Engineer: What is the target?

Analyst: It is a MoaD/ThiS family protein from a Gammaproteobacteria bacterium, possibly one domain of a longer chain. The site spans a mostly helical stretch from Asn24 to Arg38, with neighbouring patches around Val44 and Leu63. Every structure and change in binding here is computed, not measured.

Engineer: The target sequence is: MAVVILQSDFARRHTGGQTTLEVNASDYGSLLAVLDRRYPGLAVSLGVGMAVAIDGEIFPTPLLQAVGPDSEVHFLPVIGGG

The starting nanobody is: QVQLQESGGGLVQPGGSLRLSCTASESSDGLGLYGWYRQISGKERELVARILTVIDLTDYSDSVKGRFTITRDNTKNTVYLQMNSLKRGDTAVYYCNAVDPTDYGYTPIWGQGTQVTVSS

Here is the predicted structure of the unmutated complex.
Amino acid sequence: MAVVILQSDFARRHTGGQTTLEVNASDYGSLLAVLDRRYPGLAVSLGVGMAVAIDGEIFPTPLLQAVGPDSEVHFLPVIGGG
Amino acid sequence: QVQLQESGGGLVQPGGSLRLSCTASESSDGLGLYGWYRQISGKERELVARILTVIDLTDYSDSVKGRFTITRDNTKNTVYLQMNSLKRGDTAVYYCNAVDPTDYGYTPIWGQGTQVTVSS
């Protein structure tokens, strides 16, 4: 299963404080769908103002990006840079 | 279970346009992750475009970016693929896809496919 890692204050607001989630998905779009099923509204919160790191590579909105069964997915706030 | 029905395929000349439609049998309760795939004869099915309808987020393969546009109409439970500037290499069976998520994974839902042929 892919492992999703959330920042602590985001987790407190949205997942009951769970910062590490396991998800069976083969791409980022499907991963978001599974997360939103588990925590309704989570995909909206993650899809706006966040970048995602998949196995250490950062993507802004990688709806088609592959996710493997051992992938590590981090959500990071987008820092405004012009 | 949601069922998907494609329409709008056909024969078109290079440089022409077509609009494919994908109608779902019932409203999606979740995220609304839809996509268009295509299968070029002799090749594996490939992802062409995707839409996450809850926030209208879209993404496209490099081969169609700038020429194809995926949109949705929630009042009709319909997702569209507008295909402009068609090339002979776009000839394929086009499939609509939806994702039905579970707590730990998802189930893909496929339409029957619609043939697009670009030929003069």

Numbering is sequential along each chain, with no antibody scheme, and all mutations are in the binder. What happens with Leu31→Met + Val99→Asp?

Analyst: The calculation disfavors it. Leu31 in CDR1 lies against target Leu32, Ala33, Asp36 and Ala43, while Val99 in CDR3 grazes Ser30 and Ala33. The mutant has no reliable pose, so added flexibility at 31 or a poorly solvated charge at 99 can only be suspected.

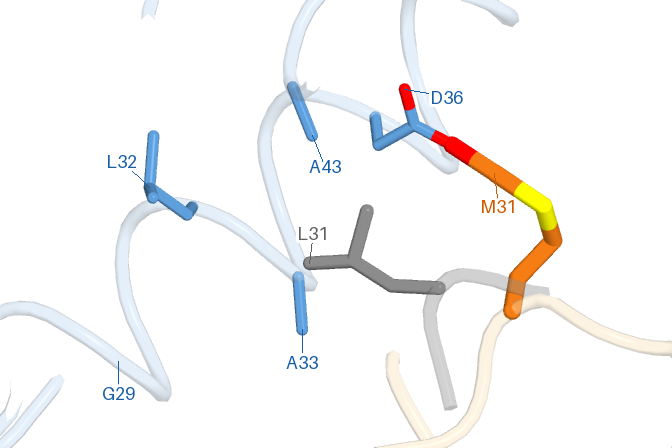
Leu31→Met near target Leu32, Ala33, Asp36 and Ala43, with the old side chain gray, the new orange and the target blue. These views use one predicted model apiece and draw its polar contacts as dashes; the text goes by what most predictions agree on, which may be fewer bonds.

Engineer: And Ile55→Val + Pro101→Asp?

Analyst: A large predicted loss, with no dependable pose. Ile55 in CDR2 covers target Val44 and Gly47, and Pro101 in CDR3 rests on Ala33, Val34 and Arg37. Valine shortens one contact, and aspartate may bring charge onto a largely nonpolar spot.

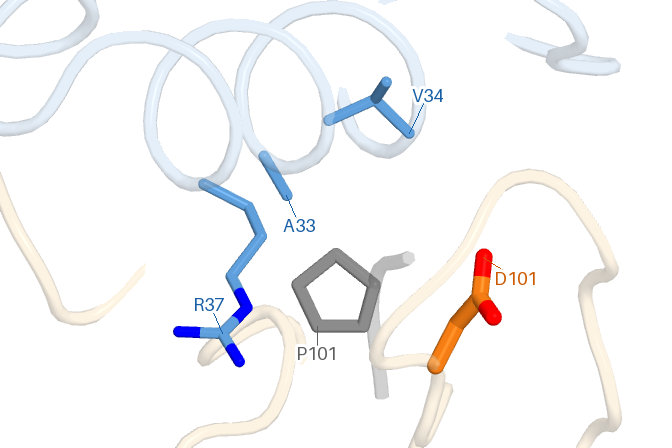
Pro101→Asp beside target Ala33, Val34 and Arg37.

Engineer: What about Leu33→Ala + Asp59→Val + Tyr106→Val?

Analyst: The modelled interaction gets much weaker, and the pose is uncertain. Leu33 covers target Gly29, Asp59 hydrogen-bonds to the backbone of target Leu63 and Leu64, and Tyr106 bonds to target Ser26. Valine side chains cannot make those bonds, but three changes share the blame.

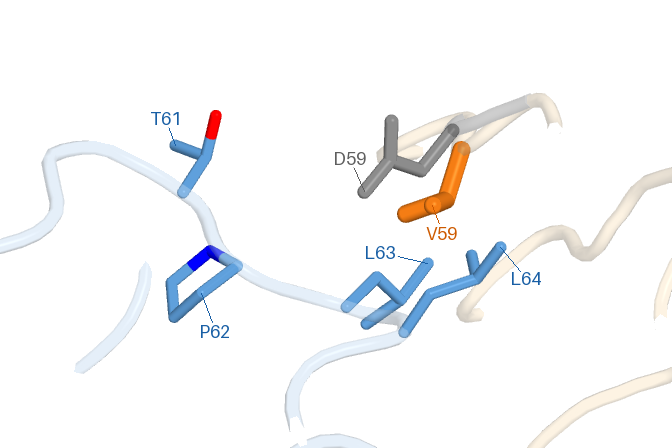
Asp59→Val laid onto the earlier pose, by target Thr61 to Leu64.

Engineer: How does Asp59→Glu + Tyr104→Thr fare?

Analyst: It is a poorer predicted binder, without a settled pose. Glutamate keeps the charge but may overreach the backbone that Asp59 holds. Threonine lacks the ring with which Tyr104 meets target Met1.

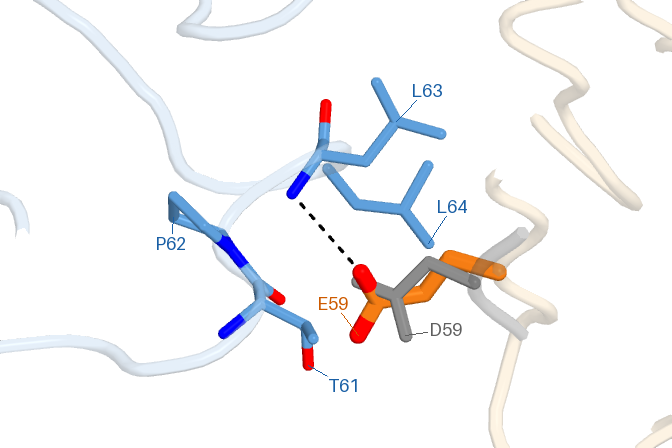
Asp59→Glu alongside target Thr61 to Leu64.

Engineer: Thr53→Pro + Asp56→Gly?

Analyst: That is computed to be unfavorable, and no trustworthy pose emerges. Neither original residue touches the target steadily, so contacts don't explain it. Proline and glycine might alter the shape of CDR2.

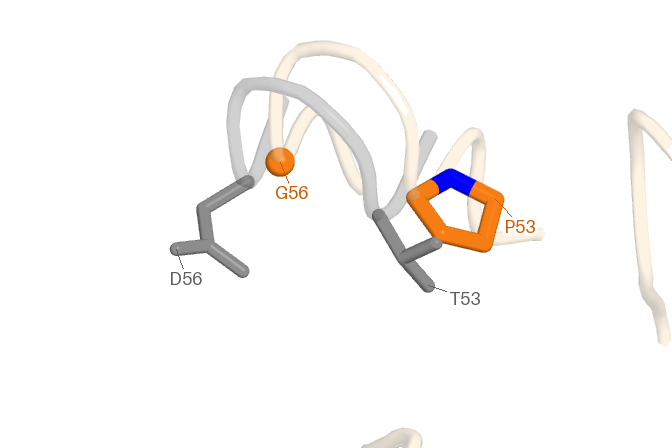
Thr53→Pro + Asp56→Gly, with no target residue close enough to draw.

Engineer: What does Leu31→Trp + Pro101→Val + Tyr104→Leu do?

Analyst: It is strongly disfavored by the calculation, with no clear placement. All three original residues touch the target. The replacements are hydrophobic, but a bulky indole or a branched valine may simply be the wrong shape.

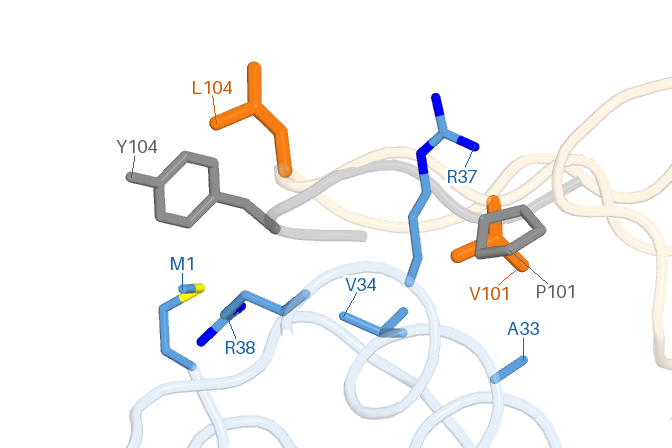
Pro101→Val + Tyr104→Leu near target Met1, Val34, Arg37 and Arg38.

Engineer: And Leu31→Asn + Tyr106→Phe?

Analyst: The predicted loss is large, and the pose again unresolved. Asparagine makes a hydrophobic contact polar. Phenylalanine keeps the ring that lies on target Ala25 and Ser30 but lacks the hydroxyl for bonding to Ser26. Either could matter.

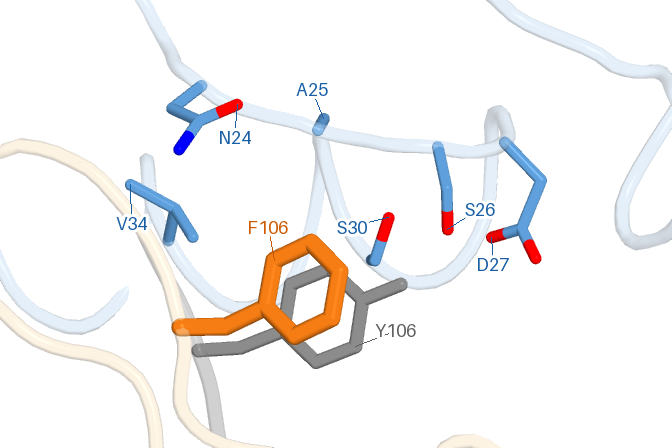
Tyr106→Phe among target Ala25, Ser26 and Ser30.

Engineer: What about Gly32→Pro + Asp103→Pro?

Analyst: The calculation favors it, and it becomes the running best. Gly32 had no steady contact, whereas Pro32 sits on target Ala33. Pro103 gives up a salt bridge with target Arg37 but lies against Arg37 and Arg38, keeping the backbone bond to Arg38. Binder Leu31 loses target Asp36 and Ala43, and Asp59 loses its bond to target Leu64. Added packing and stiffer loops plausibly outweigh those costs.

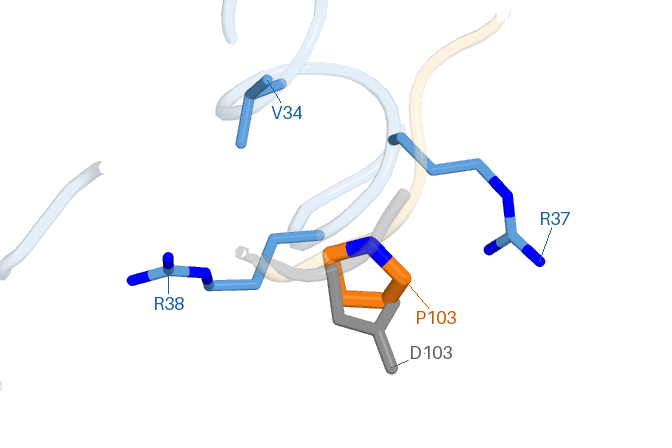
Asp103→Pro against target Val34, Arg37 and Arg38.

Engineer: On that design, what does Gly30→Ser + Val54→Ser do?

Analyst: Predicted binding is essentially unchanged, so the running best stands. Position 30 makes no steady contact either way. Val54 leans on target Val44, while serine only brushes Ala43, suggesting that this hydrophobic contact is dispensable.

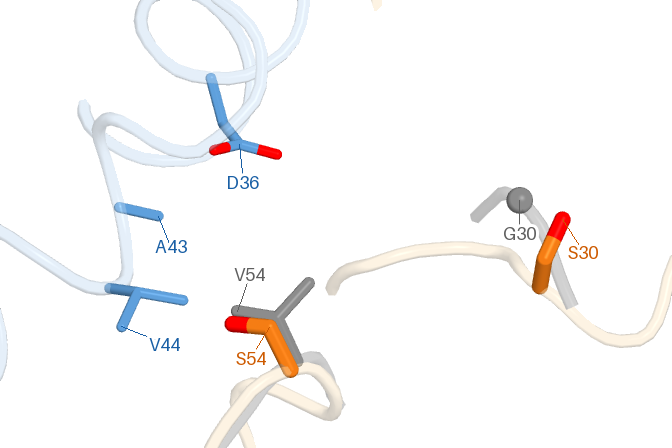
Val54→Ser near target Asp36, Ala43 and Val44.

Engineer: Leu33→Ser + Thr58→Ile?

Analyst: This is a much poorer predicted binder, with no reliable pose. Thr58 only skims target Leu63, but Leu33 covers target Gly29. Glycine leaves room for a partner's side chain, which a small polar serine probably cannot fill.

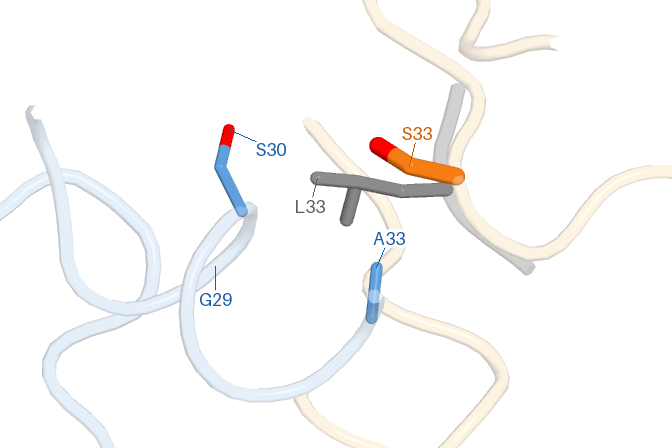
Leu33→Ser laid onto the earlier pose, by target Gly29, Ser30 and Ala33.

Engineer: How about Leu33→Pro + Gly105→Ala?

Analyst: The modelled interaction weakens greatly, and the binder shifts. Pro33 has no steady contact. Gly105 grazed target Asn24 and Val34, whereas Ala105 makes a backbone bond to target His14. Binder Pro32, Arg50 and Leu57 each lose a packing contact, so the new bond seems to reflect displacement.

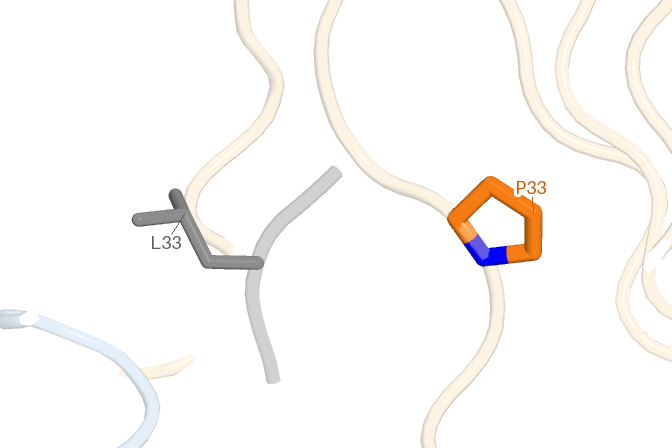
Leu33→Pro with the old binder laid onto the new pose, and no target residue close enough to draw.

Engineer: What happens with Arg50→Lys + Asp59→Ile?

Analyst: It is computed to be highly unfavorable, and its pose is uncertain. Arg50 in CDR2 forms a salt bridge with target Asp27 and lies on Leu63 and Leu64. Lysine keeps the charge without the broad guanidinium group, and isoleucine cannot replace Asp59's bond to the target backbone.

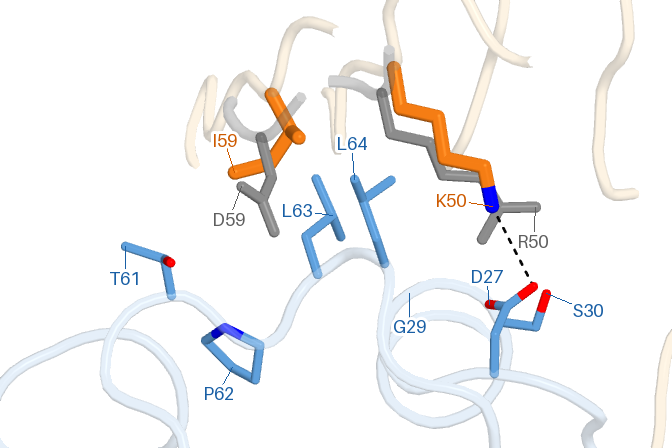
Arg50→Lys + Asp59→Ile near target Asp27, Leu63 and Leu64.

Engineer: And Gly30→Ser + Pro101→Ala + Thr102→Trp?

Analyst: A predicted gain, and the new running best. Ser30 and Ala101 each make a backbone hydrogen bond to target Arg37, and Ala101 keeps the packing on Ala33 and Val34. Trp102, like threonine, hardly touches the target. Elsewhere, Pro32 reaches target Arg37, and Arg50 and Tyr106 gain bonds to the backbone of target Leu63 and Ser26 respectively. The interface appears to settle better, though no single mutation can take the credit.

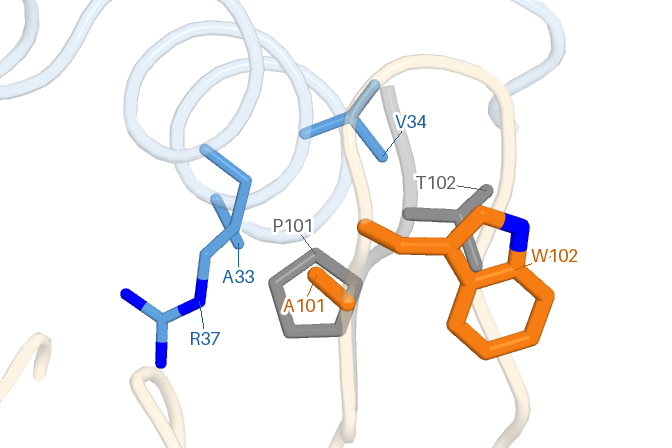
Pro101→Ala + Thr102→Trp beside target Ala33, Val34 and Arg37.

Engineer: What about Gly105→Leu + Tyr106→Phe?

Analyst: The calculation strongly disfavors it and gives no dependable pose. Phenylalanine forfeits the hydroxyl where Tyr106 now bonds twice to target Ser26. Leucine could also crowd target Val34 or distort a turn that needs glycine.

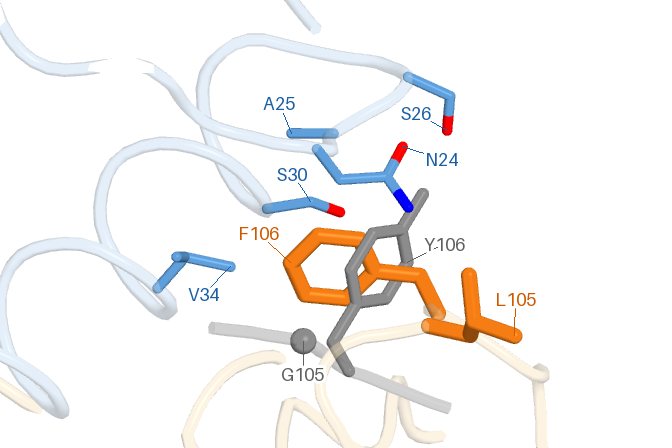
Gly105→Leu + Tyr106→Phe near target Ser26, Ser30 and Val34.

Engineer: Asp59→Val + Val99→Ile?

Analyst: That brings a large predicted loss. Ile99 grazes target Ser30 just as valine did. Val59 still touches target Leu63 and Leu64 but loses the backbone bond, while Arg50 lets go of target Leu63 and Leu57 of target Thr61. I infer that aspartate organizes this patch in a way packing alone cannot.

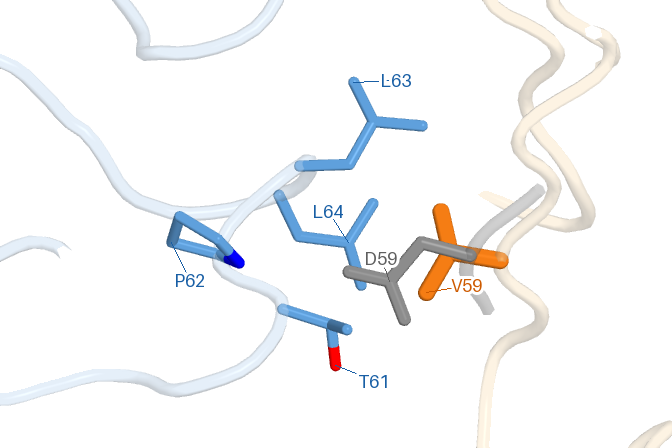
Asp59→Val by target Thr61 to Leu64.

Engineer: How does Val54→Ser + Thr58→Ile fare?

Analyst: It is a better predicted binder and takes over as the running best. Ser54 brushes target Asp36 and Ala43, dropping valine's faint contact with Val44. Ile58 skims target Leu63 as threonine did, and contact with target Thr61 passes from Leu57 to Asp59. These small shifts hardly explain the gain. Since Ile58 is tolerated here, Leu33→Ser looks the likelier cause of their earlier joint loss.

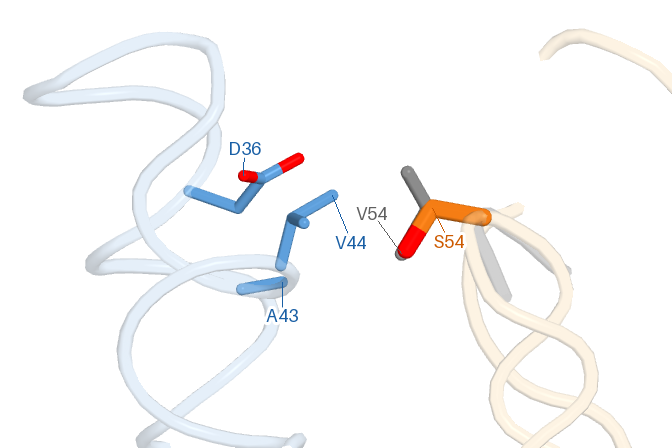
Val54→Ser next to target Asp36, Ala43 and Val44.

Engineer: And Asp59→Asn + Ala101→Phe?

Analyst: The modelled interaction becomes far weaker, with no settled pose. Asparagine can hydrogen-bond but lacks the charge of Asp59 beside target Leu63. Phenylalanine is probably too large for Ala101's place against target Ala33 and Val34.

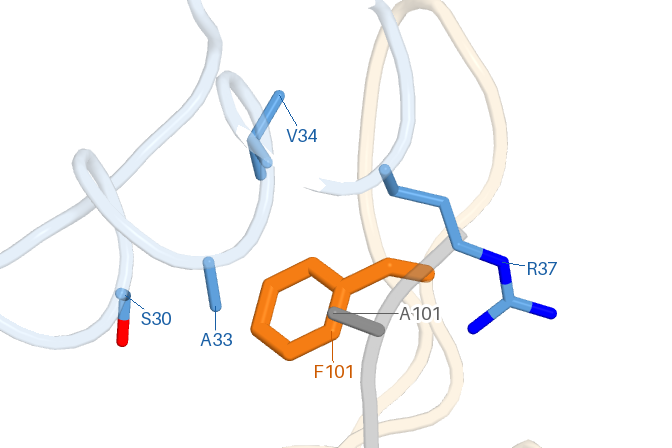
Ala101→Phe among target Ser30, Ala33, Val34 and Arg37.

Engineer: What does Pro32→Lys + Tyr106→Ala do?

Analyst: It is computed to be unfavorable. Lys32 loses proline's contacts with target Ala33 and Arg37, perhaps repelled by the arginine. Ala106 only grazes the surface that tyrosine covered and makes neither bond to target Ser26. Ala101 also loses its bond to target Arg37.

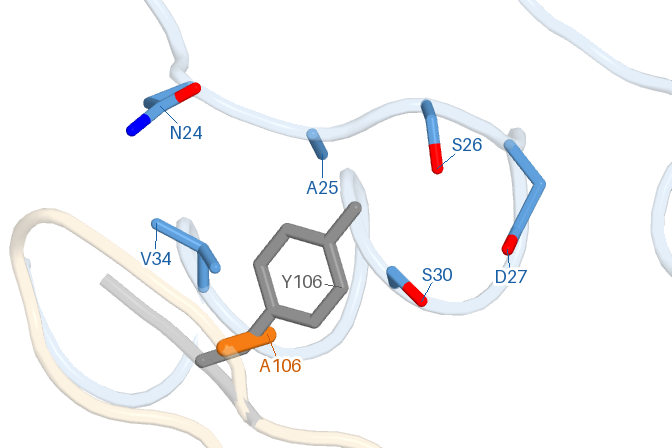
Tyr106→Ala near target Ala25, Ser26, Ser30 and Val34.

Engineer: Which design comes out best overall?

Analyst: The one carrying Gly30→Ser + Gly32→Pro + Val54→Ser + Thr58→Ile + Pro101→Ala + Thr102→Trp + Asp103→Pro. It is a far better predicted binder than the start, with a confidently modelled interface.

Its sequence is: QVQLQESGGGLVQPGGSLRLSCTASESSDSLPLYGWYRQISGKERELVARILTSIDLIDYSDSVKGRFTITRDNTKNTVYLQMNSLKRGDTAVYYCNAVDAWPYGYTPIWGQGTQVTVSS

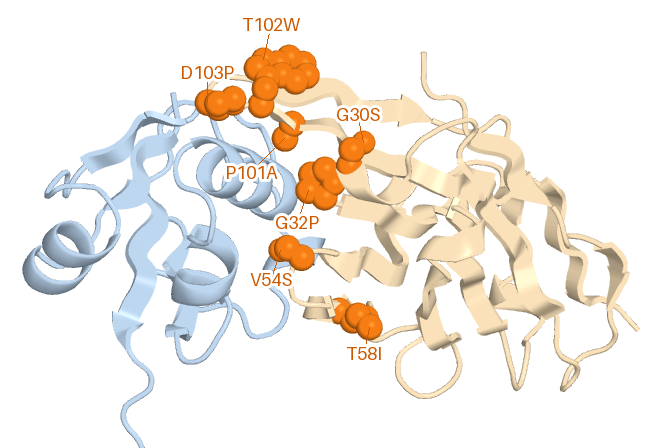
The final complex, with the target pale blue, the binder pale orange and side chains that differ from the start as orange spheres.

Engineer: So what does this target want from a binder?

Analyst: The predictions favor compact nonpolar residues along the target helix: Pro32 and Ala101 at Ala33, and Pro103 against Arg37 and Arg38, where a salt bridge is not required. They favor hydrophobic cover from Leu33 over target Gly29, Ile55 over Ala43 and Val44, and Leu47, Leu52 and Leu57 around Leu63 and Leu64. The polar anchors are Arg50 for target Asp27, Asp59 for the Leu63 backbone, and Tyr106, with both ring and hydroxyl, for Ser26.

Every mutant altering Leu33, Asp59 or Tyr106 is a predicted loss, even with similar replacements, so those are best left alone. The calculations also argue against bulk or charge at 101 and against replacing Gly105, while lightly engaged positions such as 54, 58 and 102 accept change. Because the mutations always come in groups, each preference remains an inference.